A lone methionine, set on a helix beside a loop rich in acidic side chains, is the most distinctive residue of the site examined here on L-dopachrome isomerase from Salinivirgaceae. The binder is an antibody Fv. All structures and binding effects described below are computed, and none has been measured.

Target sequence: MPYFKISMNKLLSGEQKHRALKSMHQLVVEALKKPDRFVMTSIADSQAMHFGLSDDPVAFVEFKSIGLPDTKALSAAICDLIMKEFDIEPDRVYIEFVDEPRNMFGHNRTTFEK

Starting Fv: VH: QVQLVQSGAEVKKPGSSVKVSCKASGGTSSSNLVSWVRQAPGQGLEWMGWIVTIIDDTNYAQKFQGRVIITADESSNTAYMELNSLKSEDTAVYYCAKPIRIRVLLGGRSKSIPILIWGQGTMVTVSS VL: DIVLTQTPLSLPVSLGDQASISCRSSQSLLLSSGSTYLHWYLQKPGQSPKLLIYKVSNRLSGVPDRFSGSGSGTDFTLKISRVEAEDLGVYFCSQRDVSYRYTFGAGTKLELK

Predicted complex (target, then binder):
Amino acid sequence: MPYFKISMNKLLSGEQKHRALKSMHQLVVEALKKPDRFVMTSIADSQAMHFGLSDDPVAFVEFKSIGLPDTKALSAAICDLIMKEFDIEPDRVYIEFVDEPRNMFGHNRTTFEK
Amino acid sequence: QVQLVQSGAEVKKPGSSVKVSCKASGGTSSSNLVSWVRQAPGQGLEWMGWIVTIIDDTNYAQKFQGRVIITADESSNTAYMELNSLKSEDTAVYYCAKPIRIRVLLGGRSKSIPILIWGQGTMVTVSS
Amino acid sequence: DIVLTQTPLSLPVSLGDQASISCRSSQSLLLSSGSTYLHWYLQKPGQSPKLLIYKVSNRLSGVPDRFSGSGSGTDFTLKISRVEAEDLGVYFCSQRDVSYRYTFGAGTKLELK
């Protein structure tokens, strides 16, 4: 049920994306303790983006989950990952955190509502 | 464009505390991070910690944990570094520094990179 | 914590000499992005450090082309092809990690014989 997406204006190689998707997956599993089979990660590179009227390297992050603790710590960990993997500085990263109720998260023709 | 102006030199006795100020002026900074670095006479540079001034989030070097307090007053664009239980070994020039973005040419391409700008330094002398 | 070891600590030269300063890191500074935040500063007496070289090999605007930086991983070098009087002072390498924590080398004093 976690969904972690990074959109950016940089162009990445296929190898960079593959490595980064693995790092993103690991971050989610360690932070949220969710089973591997429910973790979804995504990268959208080469996007037309401005921040503060600048086209310098920038990223927007969507981080959605059923249960979402300690977003301050997650924000720091996500920024560290982005700096390490993409050389995009934390002051040019926005993160949208969404803590979803079970009935608002669909999967396999149904929701996670009991 | 952005300038960091620090408070004046201080002479302190062992066991006392010092609080150094660092005011940012001369433009809009893209970073709210302020680092503190010190240099004892004839010695190298030693990073002490930083603050993210908007949210008062701090990070201290292990050596200074428990003795240093870094704070900020965002209404006046001023950061502070307080060092407690001073010893003669704390005699040093104390710098504030903050990353700012500058445009550089790299292989014919214009890029914006963060570099540190430094305050003028504040001499703190600890003696009997 | 990352340790930067500079050699030599003192480098006596004559004007016009080539100078070479080494900085060695206790662990690789190479990030997955391919970036390395290894910088070189010059500090003159009574002054703040002045940035010369950023990210291993990139000279700031206004820095003479007689300064060059090189290296990768753990081993880095600053070279001055022909030392001038204005180049005298103490040279520091520095590194920054992804969390903006800094470490500095102990410095190399470039001085006249």

Numbering runs sequentially along each chain, without an antibody numbering scheme. Binder residues carry the prefix VH or VL, and residues without a prefix belong to the target. The starting Fv, which cannot be placed reliably on the target, serves as the first lead.

The first mutant combines VH R101L in CDR-H3 with VL S33D in CDR-L1, and predicted binding is reduced. Both mutations make the Fv more negative, but neither version has a trustworthy pose, so contacts cannot explain the loss.

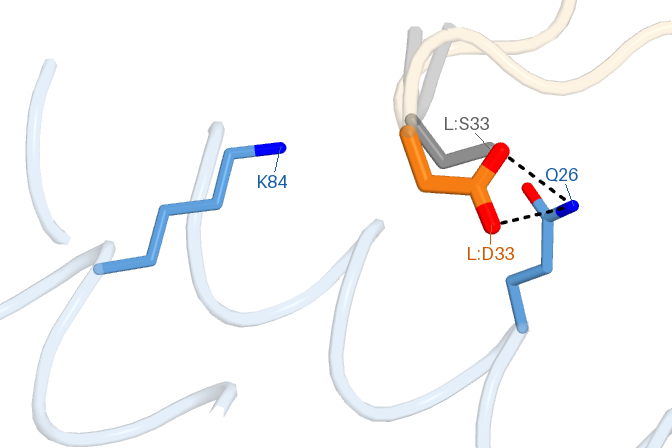
VL S33D near Gln26 and Lys84, with the old binder laid onto the new pose, the old side chain in gray, the new one in orange and target residues in blue. Only one of the repeated predictions is pictured each time, with dashes for its possible hydrogen bonds; the text goes by what most predictions agree on, which may be fewer bonds.

With VH P99K and VH P114T, both in CDR-H3, predicted binding is greatly improved. A defined pose emerges in which VH Lys99 forms salt bridges with Glu89 and Asp91, while VH Thr114 rests against Glu89 and hydrogen-bonds to it. An amine and a hydroxyl suit this acidic loop, and removing the prolines may also let CDR-H3 change shape. This mutant becomes the current lead.

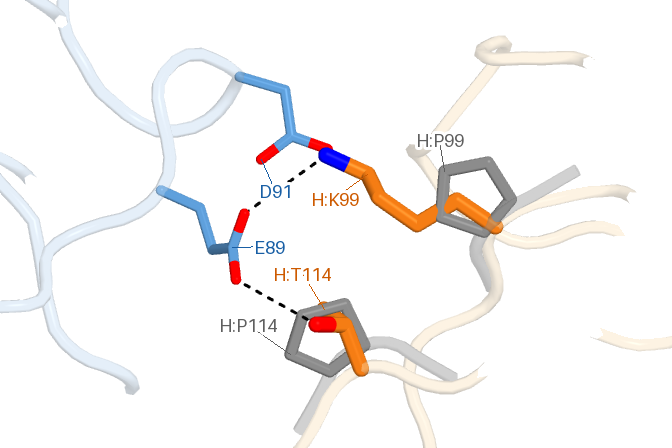
VH P114T and VH P99K with Glu89 and Asp91.

Adding VH V52I in CDR-H2 and VL V98L in CDR-L3 reduces predicted binding. VH residue 52 makes no lasting contact in either form. VL Val98 lies against the helix at Asp80, Met83 and Lys84, whereas leucine misses Lys84, and neighboring VL Ser99 loses its hydrogen bond to Asp80. The longer side chain may fit less well.

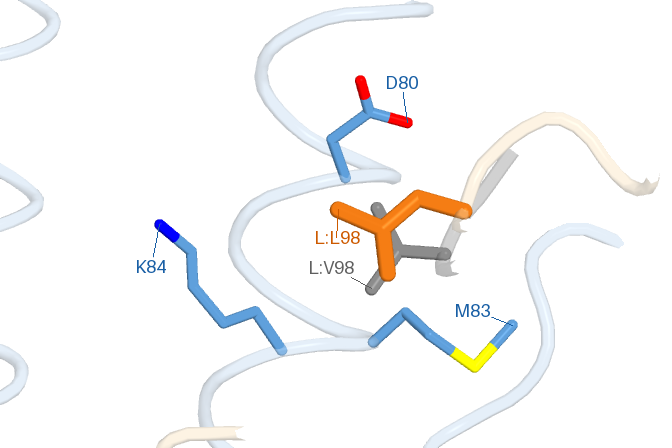
VL V98L with Asp80, Met83 and Lys84.

When VH S112A in CDR-H3 accompanies VL V98S, predicted binding is reduced. Alanine cannot keep the hydrogen bond from VH Ser112 to Asp56, and serine at VL 98 loses touch with Lys84, as leucine does. Valine's compact, branched shape may suit the helix, although either mutation could be responsible.

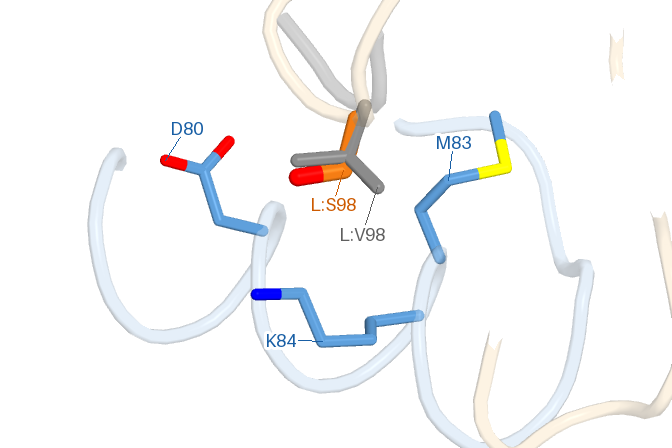
VL V98S with Asp80, Met83 and Lys84.

The combination of VH D57S in CDR-H2 with VL V98Y and VL S99P sharply reduces predicted binding. VH Asp57 only grazes Lys72 in the current lead, but the two VL residues engage the helix, and the mutant no longer has a reliable pose. A bulky ring beside a proline plausibly distorts CDR-L3.

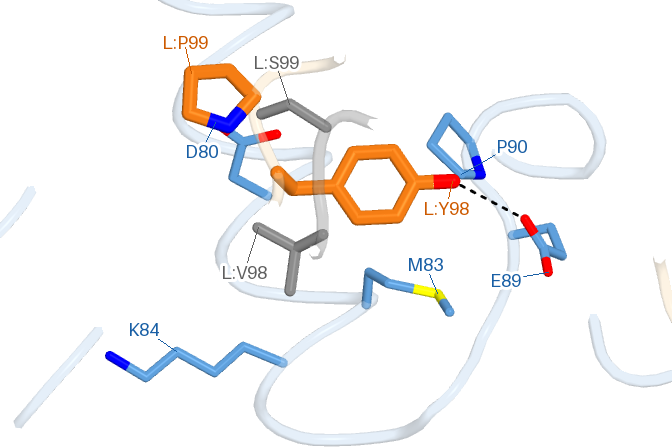
VL V98Y and VL S99P with Asp80, Met83, Lys84, Glu89 and Pro90.

For VH R101L with VH R103Y, both in CDR-H3, predicted binding is greatly reduced. VH Arg101 pairs with Asp91 and leans on Arg92, while its leucine replacement merely brushes Asp56. Tyrosine at VH 103 still reaches Asp56, but offers a neutral hydrogen bond in place of a salt bridge. Losing positive charge opposite these carboxylates is the likely cost.

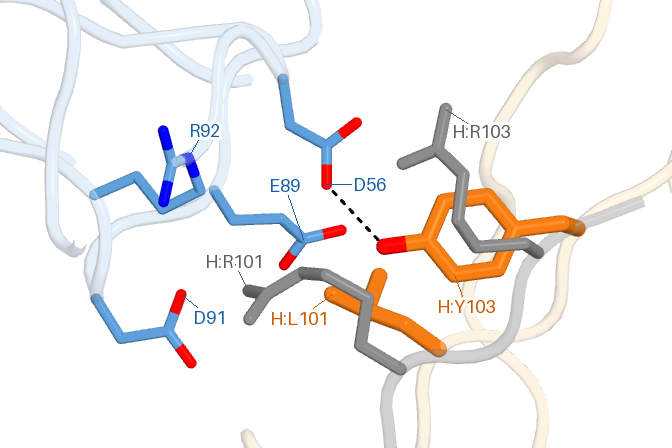
VH R101L and VH R103Y with Asp56, Glu89, Asp91 and Arg92.

VH I55N in CDR-H2, VL S35T in CDR-L1 and VL S99K in CDR-L3 together improve predicted binding. VL Thr35 keeps serine's hydrogen bond to Asp87 and adds packing, presumably through its methyl group. VL Lys99 replaces a hydrogen bond to Asp80 with a salt bridge, while VH residue 55 stays clear of the target. Their shares cannot be separated here, and all three enter the current lead.

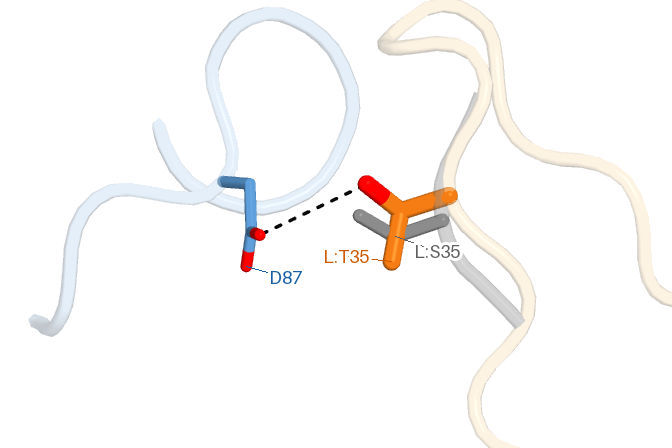
VL S35T with Asp87.

A mutant carrying VH D57V, VH R101F and, in CDR-L1, VL Y37K shows strongly reduced predicted binding. VH Asp57 gives up the salt bridge it now makes with Lys72. VH Phe101 lies against Glu89 and Arg92 but cannot pair with Asp91. VL Lys37 gains a salt bridge to Asp87, yet loses tyrosine's contact with Met83. Hydrogen bonds from VH Thr114 and VL Thr35 also disappear, suggesting wider disruption.

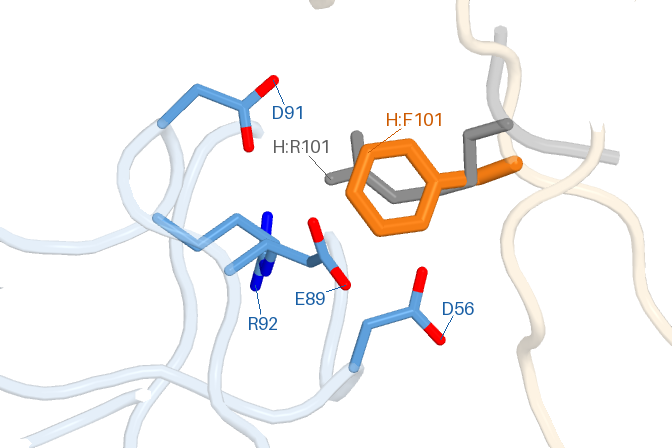
VH R101F with Asp56, Glu89, Asp91 and Arg92.

After VH N55T, VH K111T in CDR-H3 and VL L31F in CDR-L1, predicted binding is essentially unchanged. Neither VH position holds the target before or after. Phenylalanine at VL 31 meets Lys84 more lightly than leucine does, and contact with Met83 passes from VL Tyr37 to VL Arg96. The current lead stays as it is.

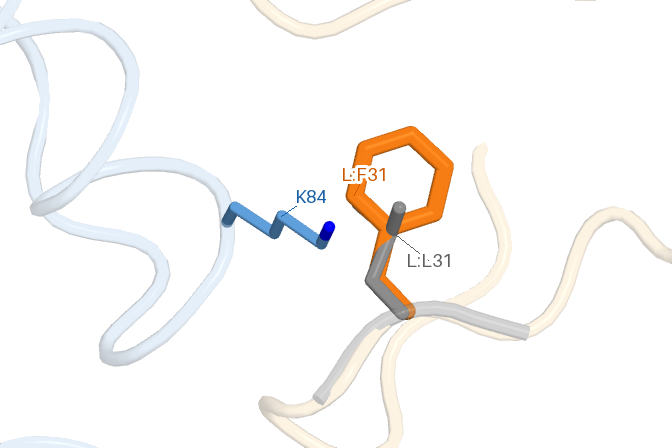
VL L31F with Lys84.

Pairing VL S33D with VL Y100F in CDR-L3 greatly reduces predicted binding. VL Ser33 nestles against Glu85 and Phe86 and hydrogen-bonds to the Lys84 backbone. Aspartate retains only glancing contacts, perhaps because it is larger and is repelled by Glu85 and Asp87. VL Phe100 still covers Met83, but lacks the hydroxyl with which tyrosine bonds to Glu89.

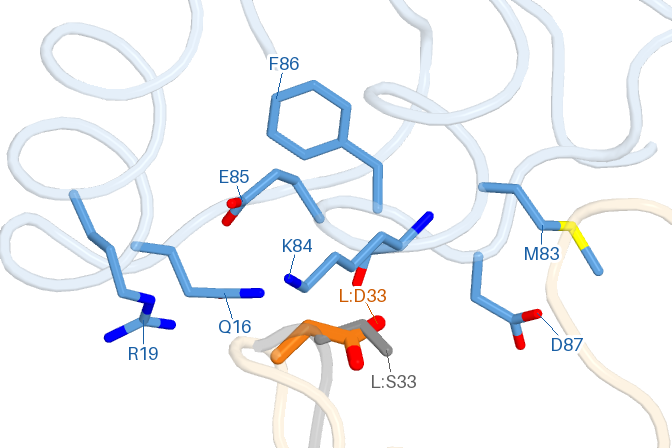
VL S33D with Gln16, Arg19 and the stretch from Met83 to Asp87.

VH D57S and VL L31Y yield a mutant whose predicted binding is improved. The direct contacts do not explain this, since the salt bridge to Lys72 is lost and VL Tyr31 only skims Lys84. The benefit may be indirect: VL Ser32 gains a backbone hydrogen bond with Lys84, VL Ser33 reaches Asp87 and VL Arg96 meets Met83. Both mutations join the current lead.

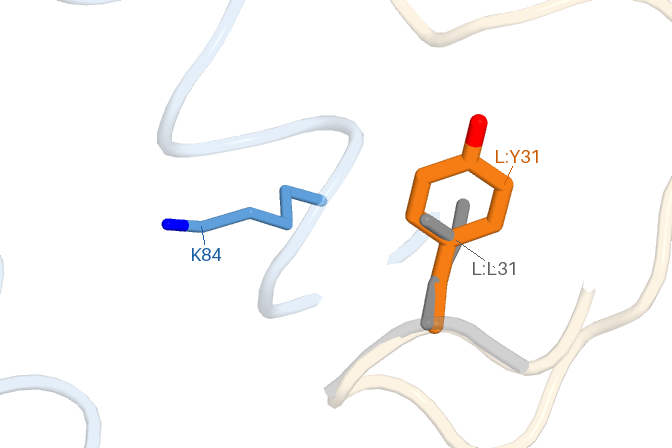
VL L31Y with Lys84.

With VH R103I and VL T35Y, predicted binding is reduced. Isoleucine abandons the salt bridge to Asp56, and tyrosine touches Asp87 without threonine's hydrogen bond. VL Arg96 also loses its salt bridge to Glu89. Each change in contact leaves a target carboxylate with less polar support, which probably accounts for the decline.

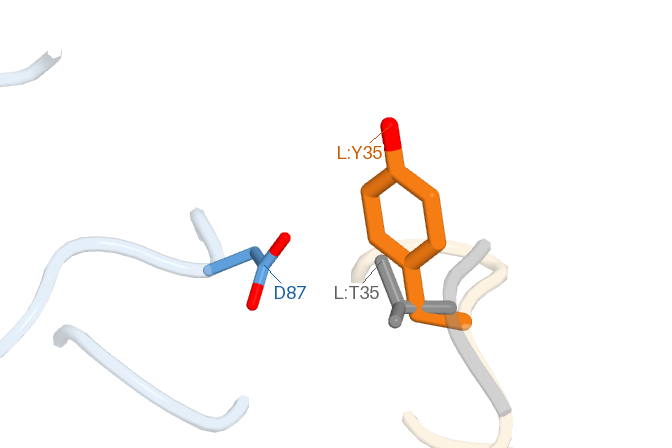
VL T35Y with Asp87.

Combining VH R101L with VL S33K leaves predicted binding much reduced. Leucine again forfeits the Asp91 salt bridge. Lysine at VL 33 loses serine's backbone hydrogen bond with Lys84 and only grazes Arg19, while VL Thr35 lets go of Asp87. Since either charge at VL 33 loosens these contacts, size may matter more than sign, though neither is tested alone.

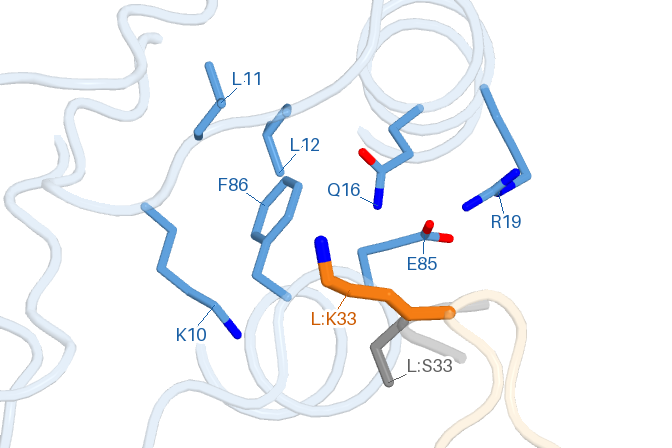
VL S33K with nearby target residues, including Gln16, Arg19, Glu85 and Phe86.

VH S31Y in CDR-H1 plus VH S112A leaves predicted binding about the same. VH residue 31 loses only a marginal contact with Asp91, and alanine again removes a hydrogen bond to Asp56. That bond appears dispensable, which points toward VL V98S as the cause of the earlier loss. The current lead is retained.

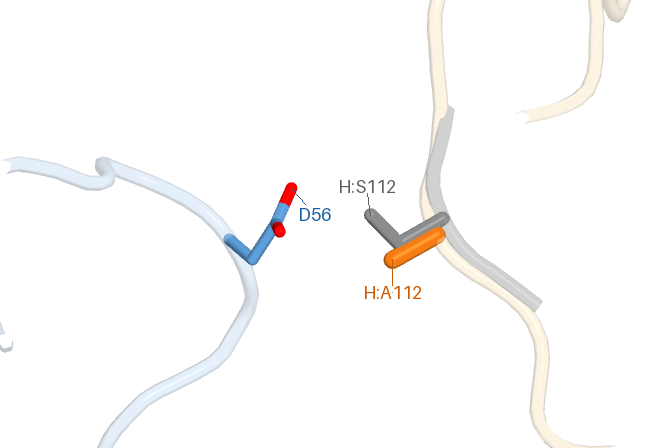
VH S112A with Asp56.

For VH S30G in CDR-H1 with the reversion VL K99S, predicted binding is effectively unchanged. VH residue 30 stays at the fringe of Asp91, and VL Ser99 restores a hydrogen bond to Asp80 in place of the salt bridge. Asp80 seems to accept either partner, so lysine may have contributed little to the earlier gain. The current lead keeps its lysine.

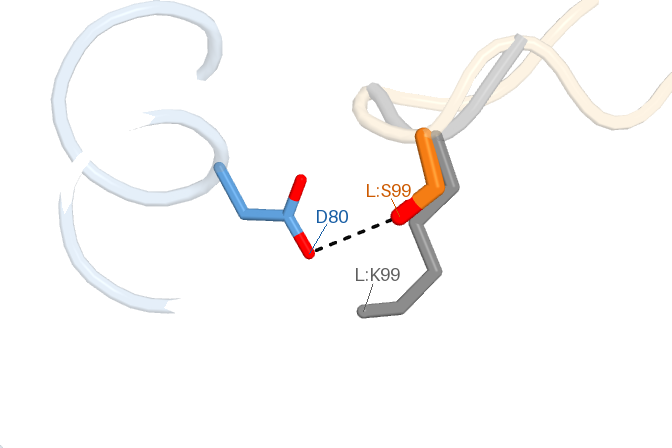
VL K99S with Asp80.

The reversions VH T114P and VL Y31L reduce predicted binding. Proline still touches Glu89 but has no hydrogen bond to donate. Leucine regains closer contact with Lys84, while VL Ser33 slips away from Asp87. The result supports keeping threonine and tyrosine, without showing which matters more.

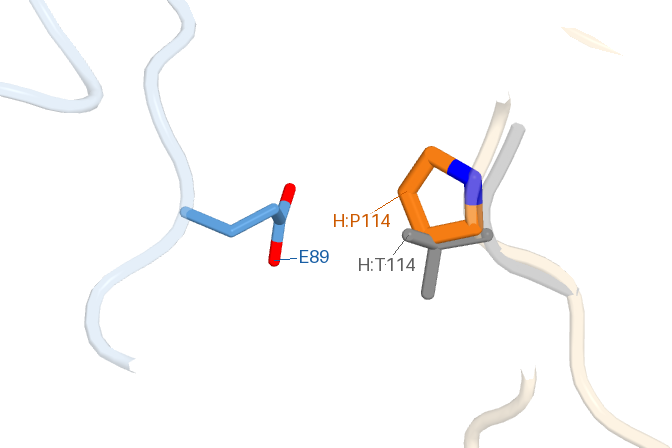
VH T114P with Glu89.

The best design overall is therefore the current lead, carrying VH I55N, D57S, P99K and P114T with VL L31Y, S35T and S99K. Its predicted binding is greatly improved over the start, and its interface is modelled with moderate confidence.

Final Fv: VH: QVQLVQSGAEVKKPGSSVKVSCKASGGTSSSNLVSWVRQAPGQGLEWMGWIVTINDSTNYAQKFQGRVIITADESSNTAYMELNSLKSEDTAVYYCAKKIRIRVLLGGRSKSITILIWGQGTMVTVSS VL: DIVLTQTPLSLPVSLGDQASISCRSSQSLLYSSGTTYLHWYLQKPGQSPKLLIYKVSNRLSGVPDRFSGSGSGTDFTLKISRVEAEDLGVYFCSQRDVKYRYTFGAGTKLELK

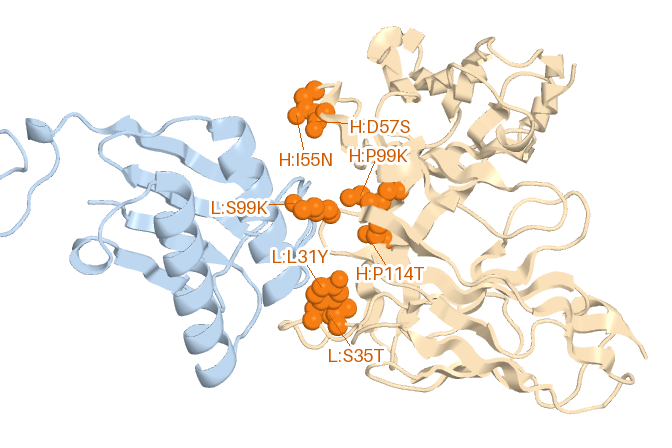
The whole final complex, with the target in pale blue, the binder in pale orange and side chains that differ from the start as orange spheres.

For this target, the predictions favor positive charges and hydrogen-bond donors facing the acidic loops. VH Lys99 and VL Arg96 pair with Glu89, supported by the hydroxyls of VH Thr114 and VL Tyr100. VH Arg101 pairs with Asp91, and VH Arg103 with Asp56. Asp87 takes a salt bridge from VL Lys55 in CDR-L2 and hydrogen bonds from VL Thr35 and VL Tyr37.

Along the helix, the predictions favor a close fit: compact VL Val98 and aromatic VL Tyr100 against Met83, and small VL Ser32 and VL Ser33 beside the Lys84 backbone. Tyrosine at VL 31 and serine at VH 57 are favored as a pair. Lysine or serine serves at VL 99, and VH 30, 31, 111 and 112 appear tolerant.

Because every mutant carries several mutations, the warnings are inferences. The predictions argue against replacing VH Arg101 or VH Arg103 with neutral residues, charging VL 33, exchanging VL Val98 for a larger or polar side chain, and placing proline at VH 114 or VL 99.